Mutating a helical minibinder against a bacterial antibiotic biosynthesis monooxygenase

The binder covers a surface near the C-terminal end of its target, a bacterial antibiotic biosynthesis monooxygenase. This surface consists of a helical stretch and the loop that follows it, and it mixes charged side chains with alanines, prolines and exposed backbone. All structures here are predicted, and every binding verdict comes from scoring their interfaces, not from measurement.

Target sequence: MIVEIAELRVDPARHEEFGQALTQAVADVLSKAGGYRGHSILACMETPGRYVLQVNWETLEDHTVGFRESPAFAQWRAIIGPYFAQAPHVEHFVVKDARAN

Starting binder sequence, 82 residues: QSAIERISERFKVPPPTLRAFVRELRSLERRLREAREEHARGGEDDREEEYYAREIEHFLRALRKVLKVPRSEARLLIALLQ

A model of the two together, with the target as the first chain:
């Protein structure tokens, strides 16, 4: 299990439109990908138009090979790519500690 | 009949979906061109250029899978994505 962290920057004037498009793209496309294990969409309170998409993947390769080289990636990119004002910054993490109360 | 309509009929992908794919590819190509021009004007960081070049490669690979384009049909895909 790994966590993808994607920082996404869009025009602040389009932040509500983007938030809706991203939510729909996860529901229609990303959530159906092999190895997908959940997500969070975070809208930065201090900086309008700054988002973090957090995705849990079973393996790194489920994201970097499975999803990114699949037909689904084309659909994903076509929906959300037009909104990006800057190149997204994407990194992957191994969870070292987590708790549910 | 446009290339989009031919590809739509042949590969059973709705025309609006194909138009969205073409629009995004053209946007990525424009952004790559702009990043290259900025680097040529003395920019020291080529991260934007590398990002868009890699995204175009991944996007084209994904599109070939969506369309299931055999080698003999590659010219239609190229015409669409010019």
């Amino acid at each position: 299990m790994i966590v993808e962290i994607a920082e996404l920057r869009v025009d602040p004037a389009r932040h509500e439109e983007f938030g809706q498009a991203l939510t729909q793209a996860v529901a229609d496309v990303l959530s159906k990908a092999g190895g997908y294990r959940g997500h969070s969409i975070l809208a930065c309170m201090e900086t309008p138009g700054r988002y973090v998409l957090q995705v849990n993947w079973e393996t790194l390769e489920d994201h970097t090979v499975g999803f990114r080289e699949s037909p689904a990636f084309a659909q994903w990119r076509a929906i959300i790519g037009p909104y990006f004002a800057q190149a997204p910054h994407v990194e992957h993490f191994v969870v070292k500690d987590a708790r549910a109360n | 009949q446009s290339a989009i309509e031919r590809i739509s009929e042949r590969f059973k992908v709705p025309p609006p979906t194909l138009r969205a794919f073409v629009r995004e590819l053209r946007s990525l190509e424009r952004r790559l061109r702009e990043a290259r021009e900025e680097h040529a004007r003395g920019g020291e960081d080529d991260r934007e250029e590398e990002y868009y070049a890699r995204e175009i490669e991944h996007f084209l690979r994904a599109l070939r899978k969506v369309l299931k384009v055999p080698r003999s049909e590659a010219r239609l895909l190229i015409a669409l994505l010019q």

The binder presents its second and third helices to the target. From the second, F21 lies against target A74, Q75 and A78, and E24 forms a salt bridge with target R77. Along the third, E48, Y51 and Y52 gather around target A87, E55 pairs with target R68 and R77, and the stretch from H58 to V66 covers target E69, P71, F73 and A74. Each variant is made from the current lead, initially this design, and compared with it. Mutated positions always belong to the binder.

R to Y at position 31, in the second helix, is predicted to bind worse. The arginine donates a hydrogen bond to the backbone of target F84, whereas the tyrosine variant cannot be placed reliably on the target. A long, flexible donor probably reaches this backbone more easily than a rigid ring does. R31 stays.

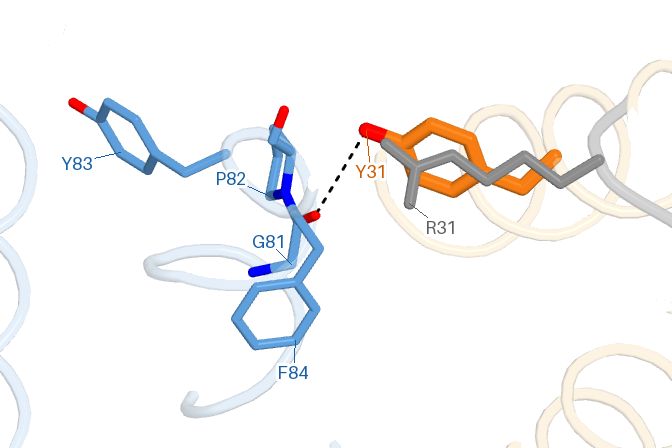
R to Y at position 31 near target G81, P82, Y83 and F84, with the old side chain gray, the new one orange and target residues blue. Dashes in these pictures mark polar contacts in a single prediction; the text follows the consensus of the predictions, so the two can differ.

With F to V at position 59, in the third helix, the modelled interface deteriorates. The phenylalanine rests against target A74 and R77, and with valine the binder's placement becomes uncertain. Valine is also hydrophobic but may be too short to fill the same space, so F59 is kept.

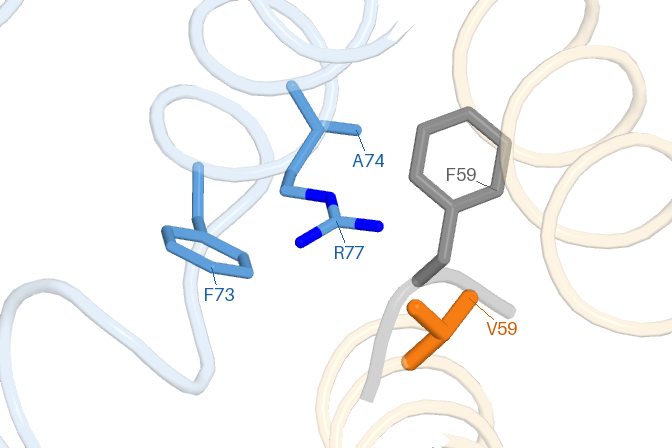
F to V at position 59, shown with target F73, A74 and R77.

V to M at position 66, further along that helix, scores about level with the current lead. Methionine keeps valine's contact with target P71 and extends to Q75. The extra reach brings no evident gain, and valine remains.

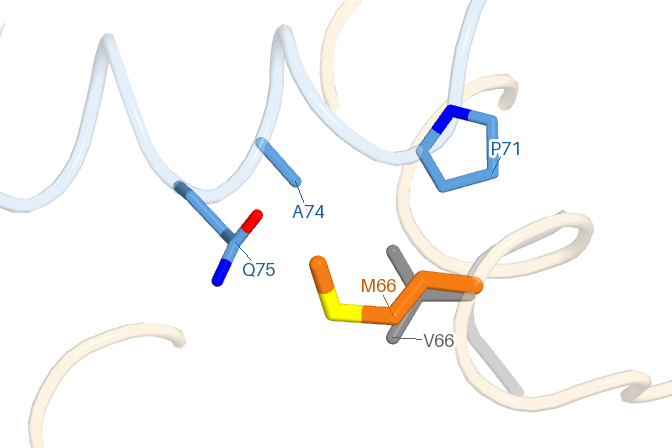
V to M at position 66 beside target P71, A74 and Q75.

A to V at position 62, also in the third helix, is predicted to bind far better. Alanine sits against target F73 and A74, while valine makes only light contact, spread over R68, E69, S70, F73 and A74. Nearby, binder H58 now leans on target R68 and hydrogen bonds to its backbone. Binder F21 loses target Q75, and binder K65 no longer nestles against target E69 and P71. The branched side chain may reseat the helix, although valine's own contacts hardly explain so large a gain. This variant becomes the current lead.

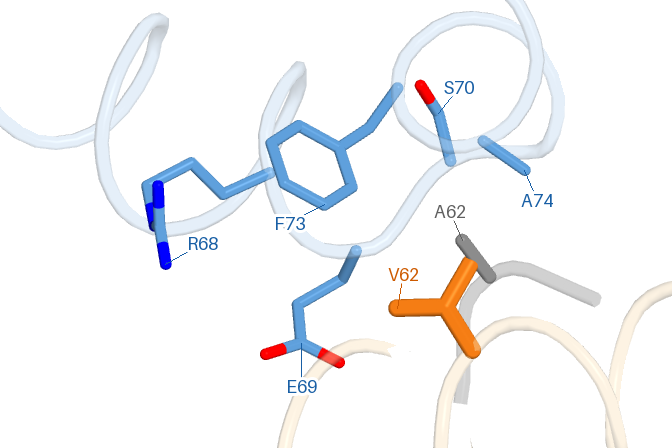
A to V at position 62 among target R68, E69, S70, F73 and A74.

F to Y at position 21, in the second helix, is predicted to be harmless but no help. Both rings lie against target A74 and A78, and the added hydroxyl finds no hydrogen-bond partner on the target. Phenylalanine stays.

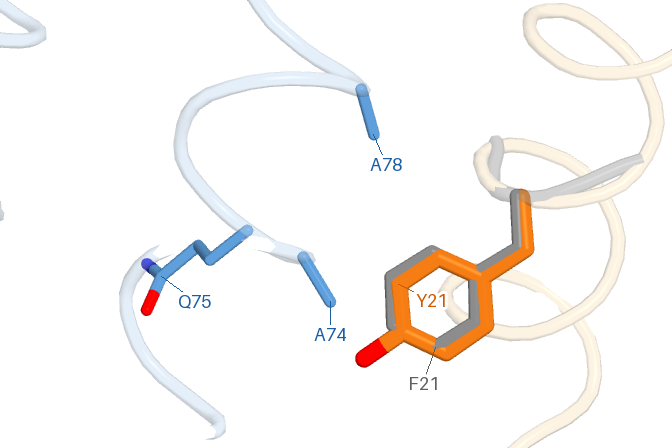
F to Y at position 21, with target A74, Q75 and A78.

When S changes to N at position 27, on the same helix, the modelled interface improves. Serine has no persistent contact with the target, but the longer asparagine just reaches G81 and P82. Binder R31, a turn away, also gains a hydrogen bond to the backbone of target A85. A polar amide plausibly suits this edge, where the target helix ends and exposes its backbone. N27 is carried forward.

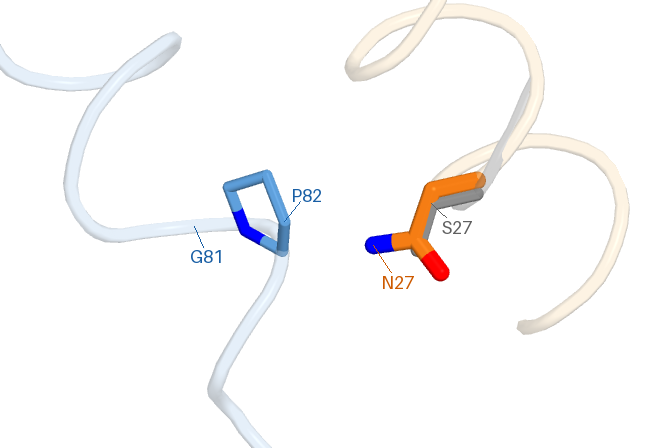
S to N at position 27 next to target G81 and P82.

F to Q at position 21 is inferior by the score. Glutamine keeps the contact with target A74 but loses A78, and binder R61 gives up its salt bridge with target E69. Since tyrosine is tolerated here, the likely requirement is a broad ring to cover the alanine methyl groups. The current lead keeps F21.

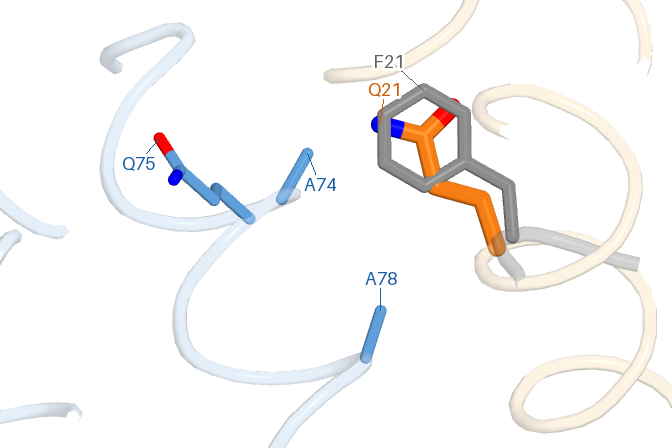
F to Q at position 21, facing target A74, Q75 and A78.

E to D at position 48, early in the third helix, leaves the score essentially unchanged. Glutamate touches target A87 and hydrogen bonds to its backbone, while the shorter aspartate keeps only the touch. That bond seems to count for little, though the mutation offers nothing and is not adopted.

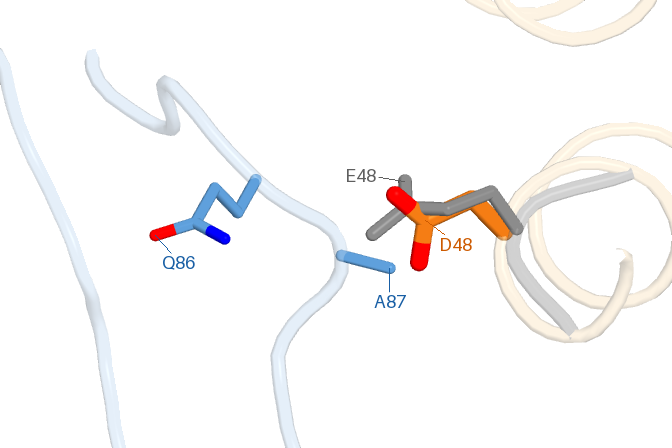
E to D at position 48 beside target Q86 and A87.

Y to F at position 51, a turn further on, is predicted to be harmful. The ring still covers target A87 and P88, but without the hydroxyl there is no hydrogen bond to target R77. Binder E48 also loses its hold on target A87, and binder E24 its contact with target P82. A new hydrogen bond from binder H58 to target R68 does not compensate. The hydroxyl may help position this end of the helix, and tyrosine is retained.

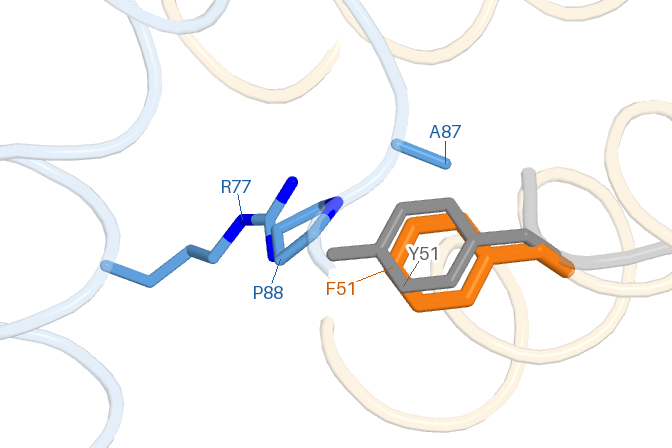
Y to F at position 51, shown with target R77, A87 and P88.

A variant combining R to E at position 47, E to L at position 55, F to W at position 59 and L to Y at position 63 scores far below the current lead. In the lead, R47 grazes target A87 and H89, E55 forms salt bridges with R68 and R77, F59 rests on A74 and R77, and L63 brushes A74. The variant has no dependable binding pose. Lost charge pairing and crowding by larger rings are both plausible causes, but these third-helix mutations cannot be separated here. None is kept.

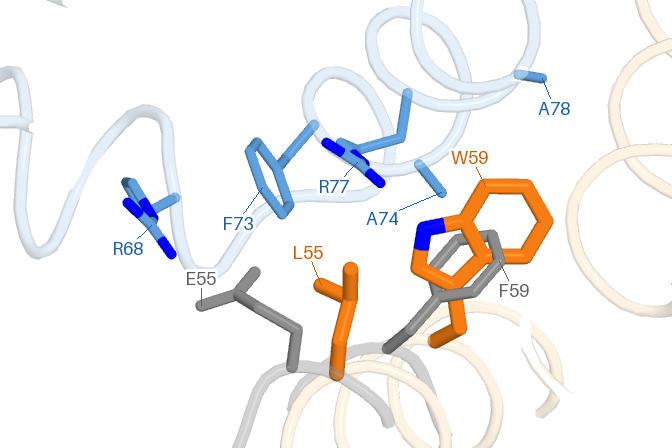
F to W at position 59 and E to L at position 55, with target R68, F73, A74, R77 and A78.

L to A at position 28, in the second helix, is predicted to bind worse. Leucine touches target R77 only lightly, and alanine falls short of the target. Around it, binder F21, F59 and V62 pick up target F73, while F21 loses target A78, F59 loses target A74, and binder K65 loses its salt bridge to target E69. This reshuffling suggests that leucine supports the arrangement of the helices, so it stays.

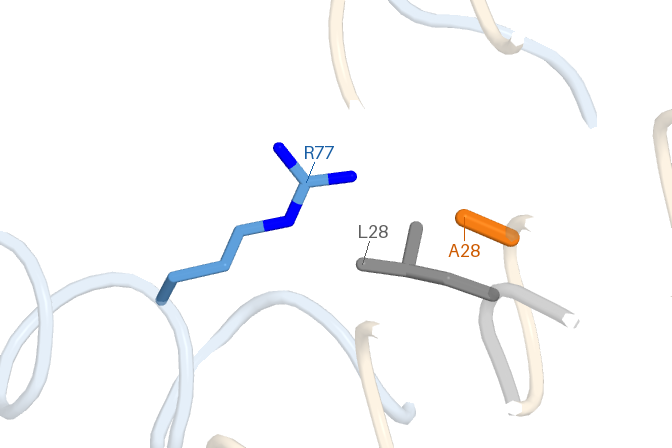
L to A at position 28 near target R77.

R to A at position 47 makes no appreciable difference to the modelled interface. The arginine's glancing contacts with target A87 and H89 disappear, apparently at little cost. Arginine thus looks dispensable, although this does not show that an acid would be tolerated. The current lead is unchanged.

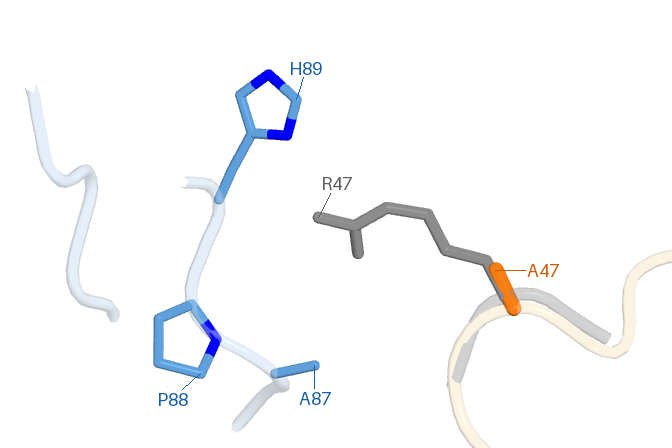
R to A at position 47 beside target A87, P88 and H89.

With E to D at position 49, F to L at position 59, V to F at position 62 and K to Q at position 65 together, the modelled interface deteriorates sharply. In the lead, E49 makes no lasting target contact, F59 meets target A74 and R77, V62 lies close to the target helix, and K65 pairs with target E69. The variant's position on the target is unresolved. A ring at 62 could be too bulky, and the changes at 59 and 65 remove a ring and a charge, but no single mutation can be blamed. All are set aside.

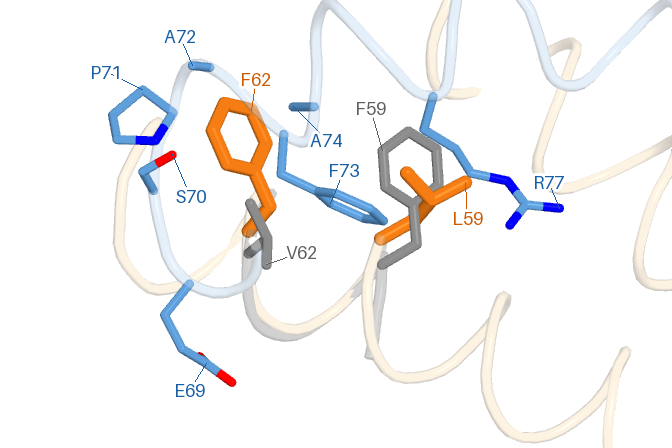
V to F at position 62 and F to L at position 59, with the variant laid onto the earlier design's pose near target E69, S70, P71, A72, F73, A74 and R77.

K to R at position 65, late in the third helix, scores on a par with the current lead. Arginine preserves the salt bridge to target E69 and adds a hydrogen bond to its backbone. Either positive side chain appears adequate, and lysine remains.

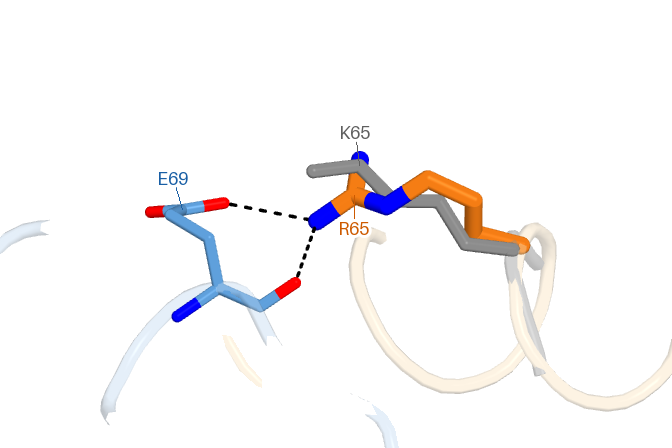
K to R at position 65 opposite target E69.

E to F at position 55 is predicted to bind far worse. The salt bridges with target R68 and R77 give way to nonpolar contact with F73 and R77. Binder H58 also loses its packing against target R68, binder R61 its salt bridge with target E69, and binder E24 its contact with target P82. A ring seems a poor substitute for a negative charge between these arginines. E55 is kept, and its removal may also have contributed to the earlier drop with leucine here.

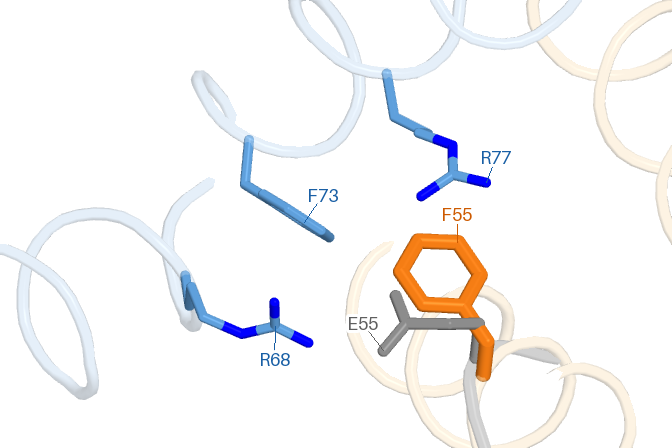
E to F at position 55 among target R68, F73 and R77.

E to D at position 24, in the second helix, is superior by the score. Both acids touch target R77 and form a salt bridge with it, but aspartate lies against A74 where glutamate spreads over A78, G81 and P82. Elsewhere, binder A20 gains target Q75, F21 trades target A78 for P71, and N27 hydrogen bonds to the backbone of target G81, while R31 lets go of target A85. The shorter acid may let the helix settle more snugly without giving up the charge pair. This variant is now the current lead.

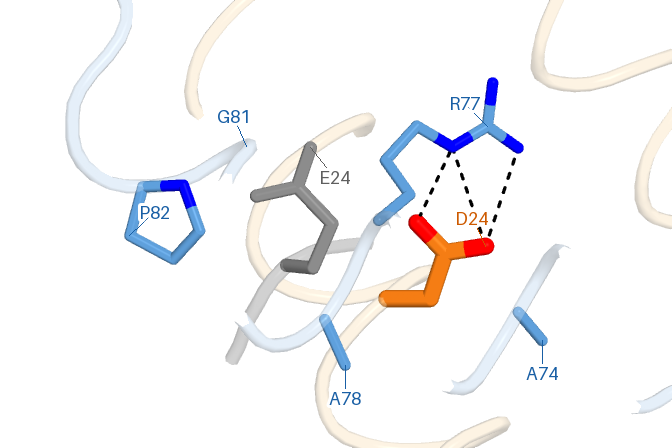
E to D at position 24, with target A74, R77, A78, G81 and P82.

K to D at position 65 is predicted to be harmful. The salt bridge with target E69 is lost, aspartate finds no stable partner, and the binder adopts a different pose. Repulsion between the acids is a likely reason, consistent with arginine being accepted here. K65 stays.

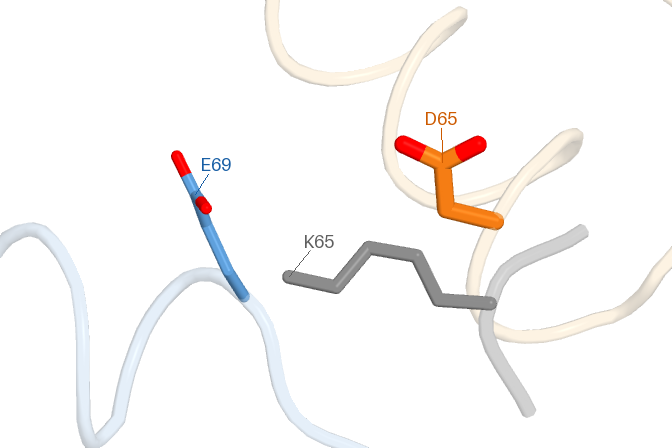
K to D at position 65 opposite target E69.

P to D at position 16, T to I at position 17, R to A at position 23 and R to G at position 26, all in the second helix, together score above the current lead. Isoleucine settles against target P71 and Q75, which threonine only skims. Alanine retains just a trace of arginine's contact with target A78, and positions 16 and 26 stay clear of the target before and after. Binder H58 gains contact with target E69. The more hydrophobic isoleucine is a plausible contributor, but no variant isolates it. All four mutations are carried forward.

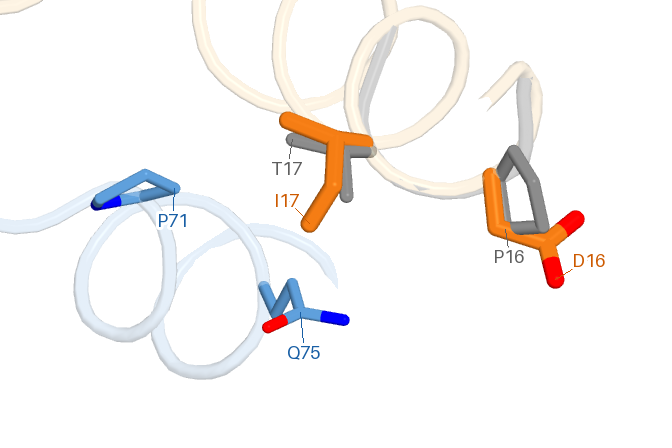
T to I at position 17 and P to D at position 16, near target P71 and Q75.

This variant is the best design overall. Its interface is modelled with confidence, and it is predicted to bind far better than the start. It carries D16, I17, A23, D24, G26, N27 and V62.

Final binder sequence: QSAIERISERFKVPPDILRAFVADLGNLERRLREAREEHARGGEDDREEEYYAREIEHFLRVLRKVLKVPRSEARLLIALLQ

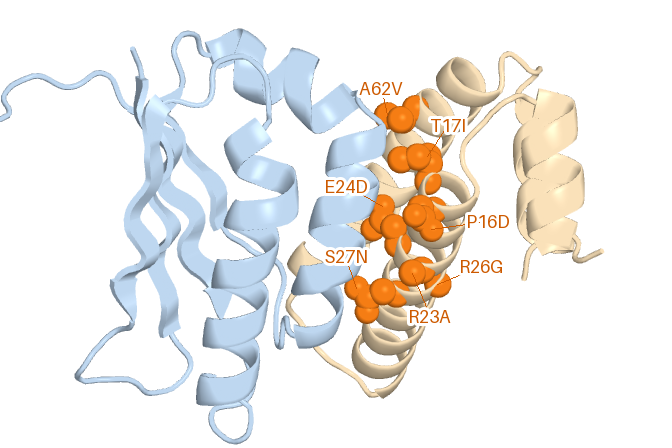
The final complex, with the target pale blue, the binder pale orange and side chains that differ from the start as orange spheres.

For this target, the predictions favor matched charges: glutamate at binder position 55 between target R68 and R77, aspartate at 24 against R77, and lysine or arginine at 65 opposite E69. Over the target helix they favor an aromatic ring at 21 and valine at 62, with isoleucine at 17 supported only as part of a group. Toward the loop they favor asparagine at 27 and arginine at 31 for hydrogen bonds to target backbone, and tyrosine at 51 over A87 and P88. L28 and F59 appear worth keeping, as does the hydroxyl of Y51, even though neither that hydroxyl's bond nor F59 features among the final contacts. Positions 47, 48 and 66 accept the single substitutions tried. The changes to avoid, by these predictions, are a ring in place of the charge at 55 or 31, an acid at 65, glutamine at 21, and smaller side chains at 28 or 59.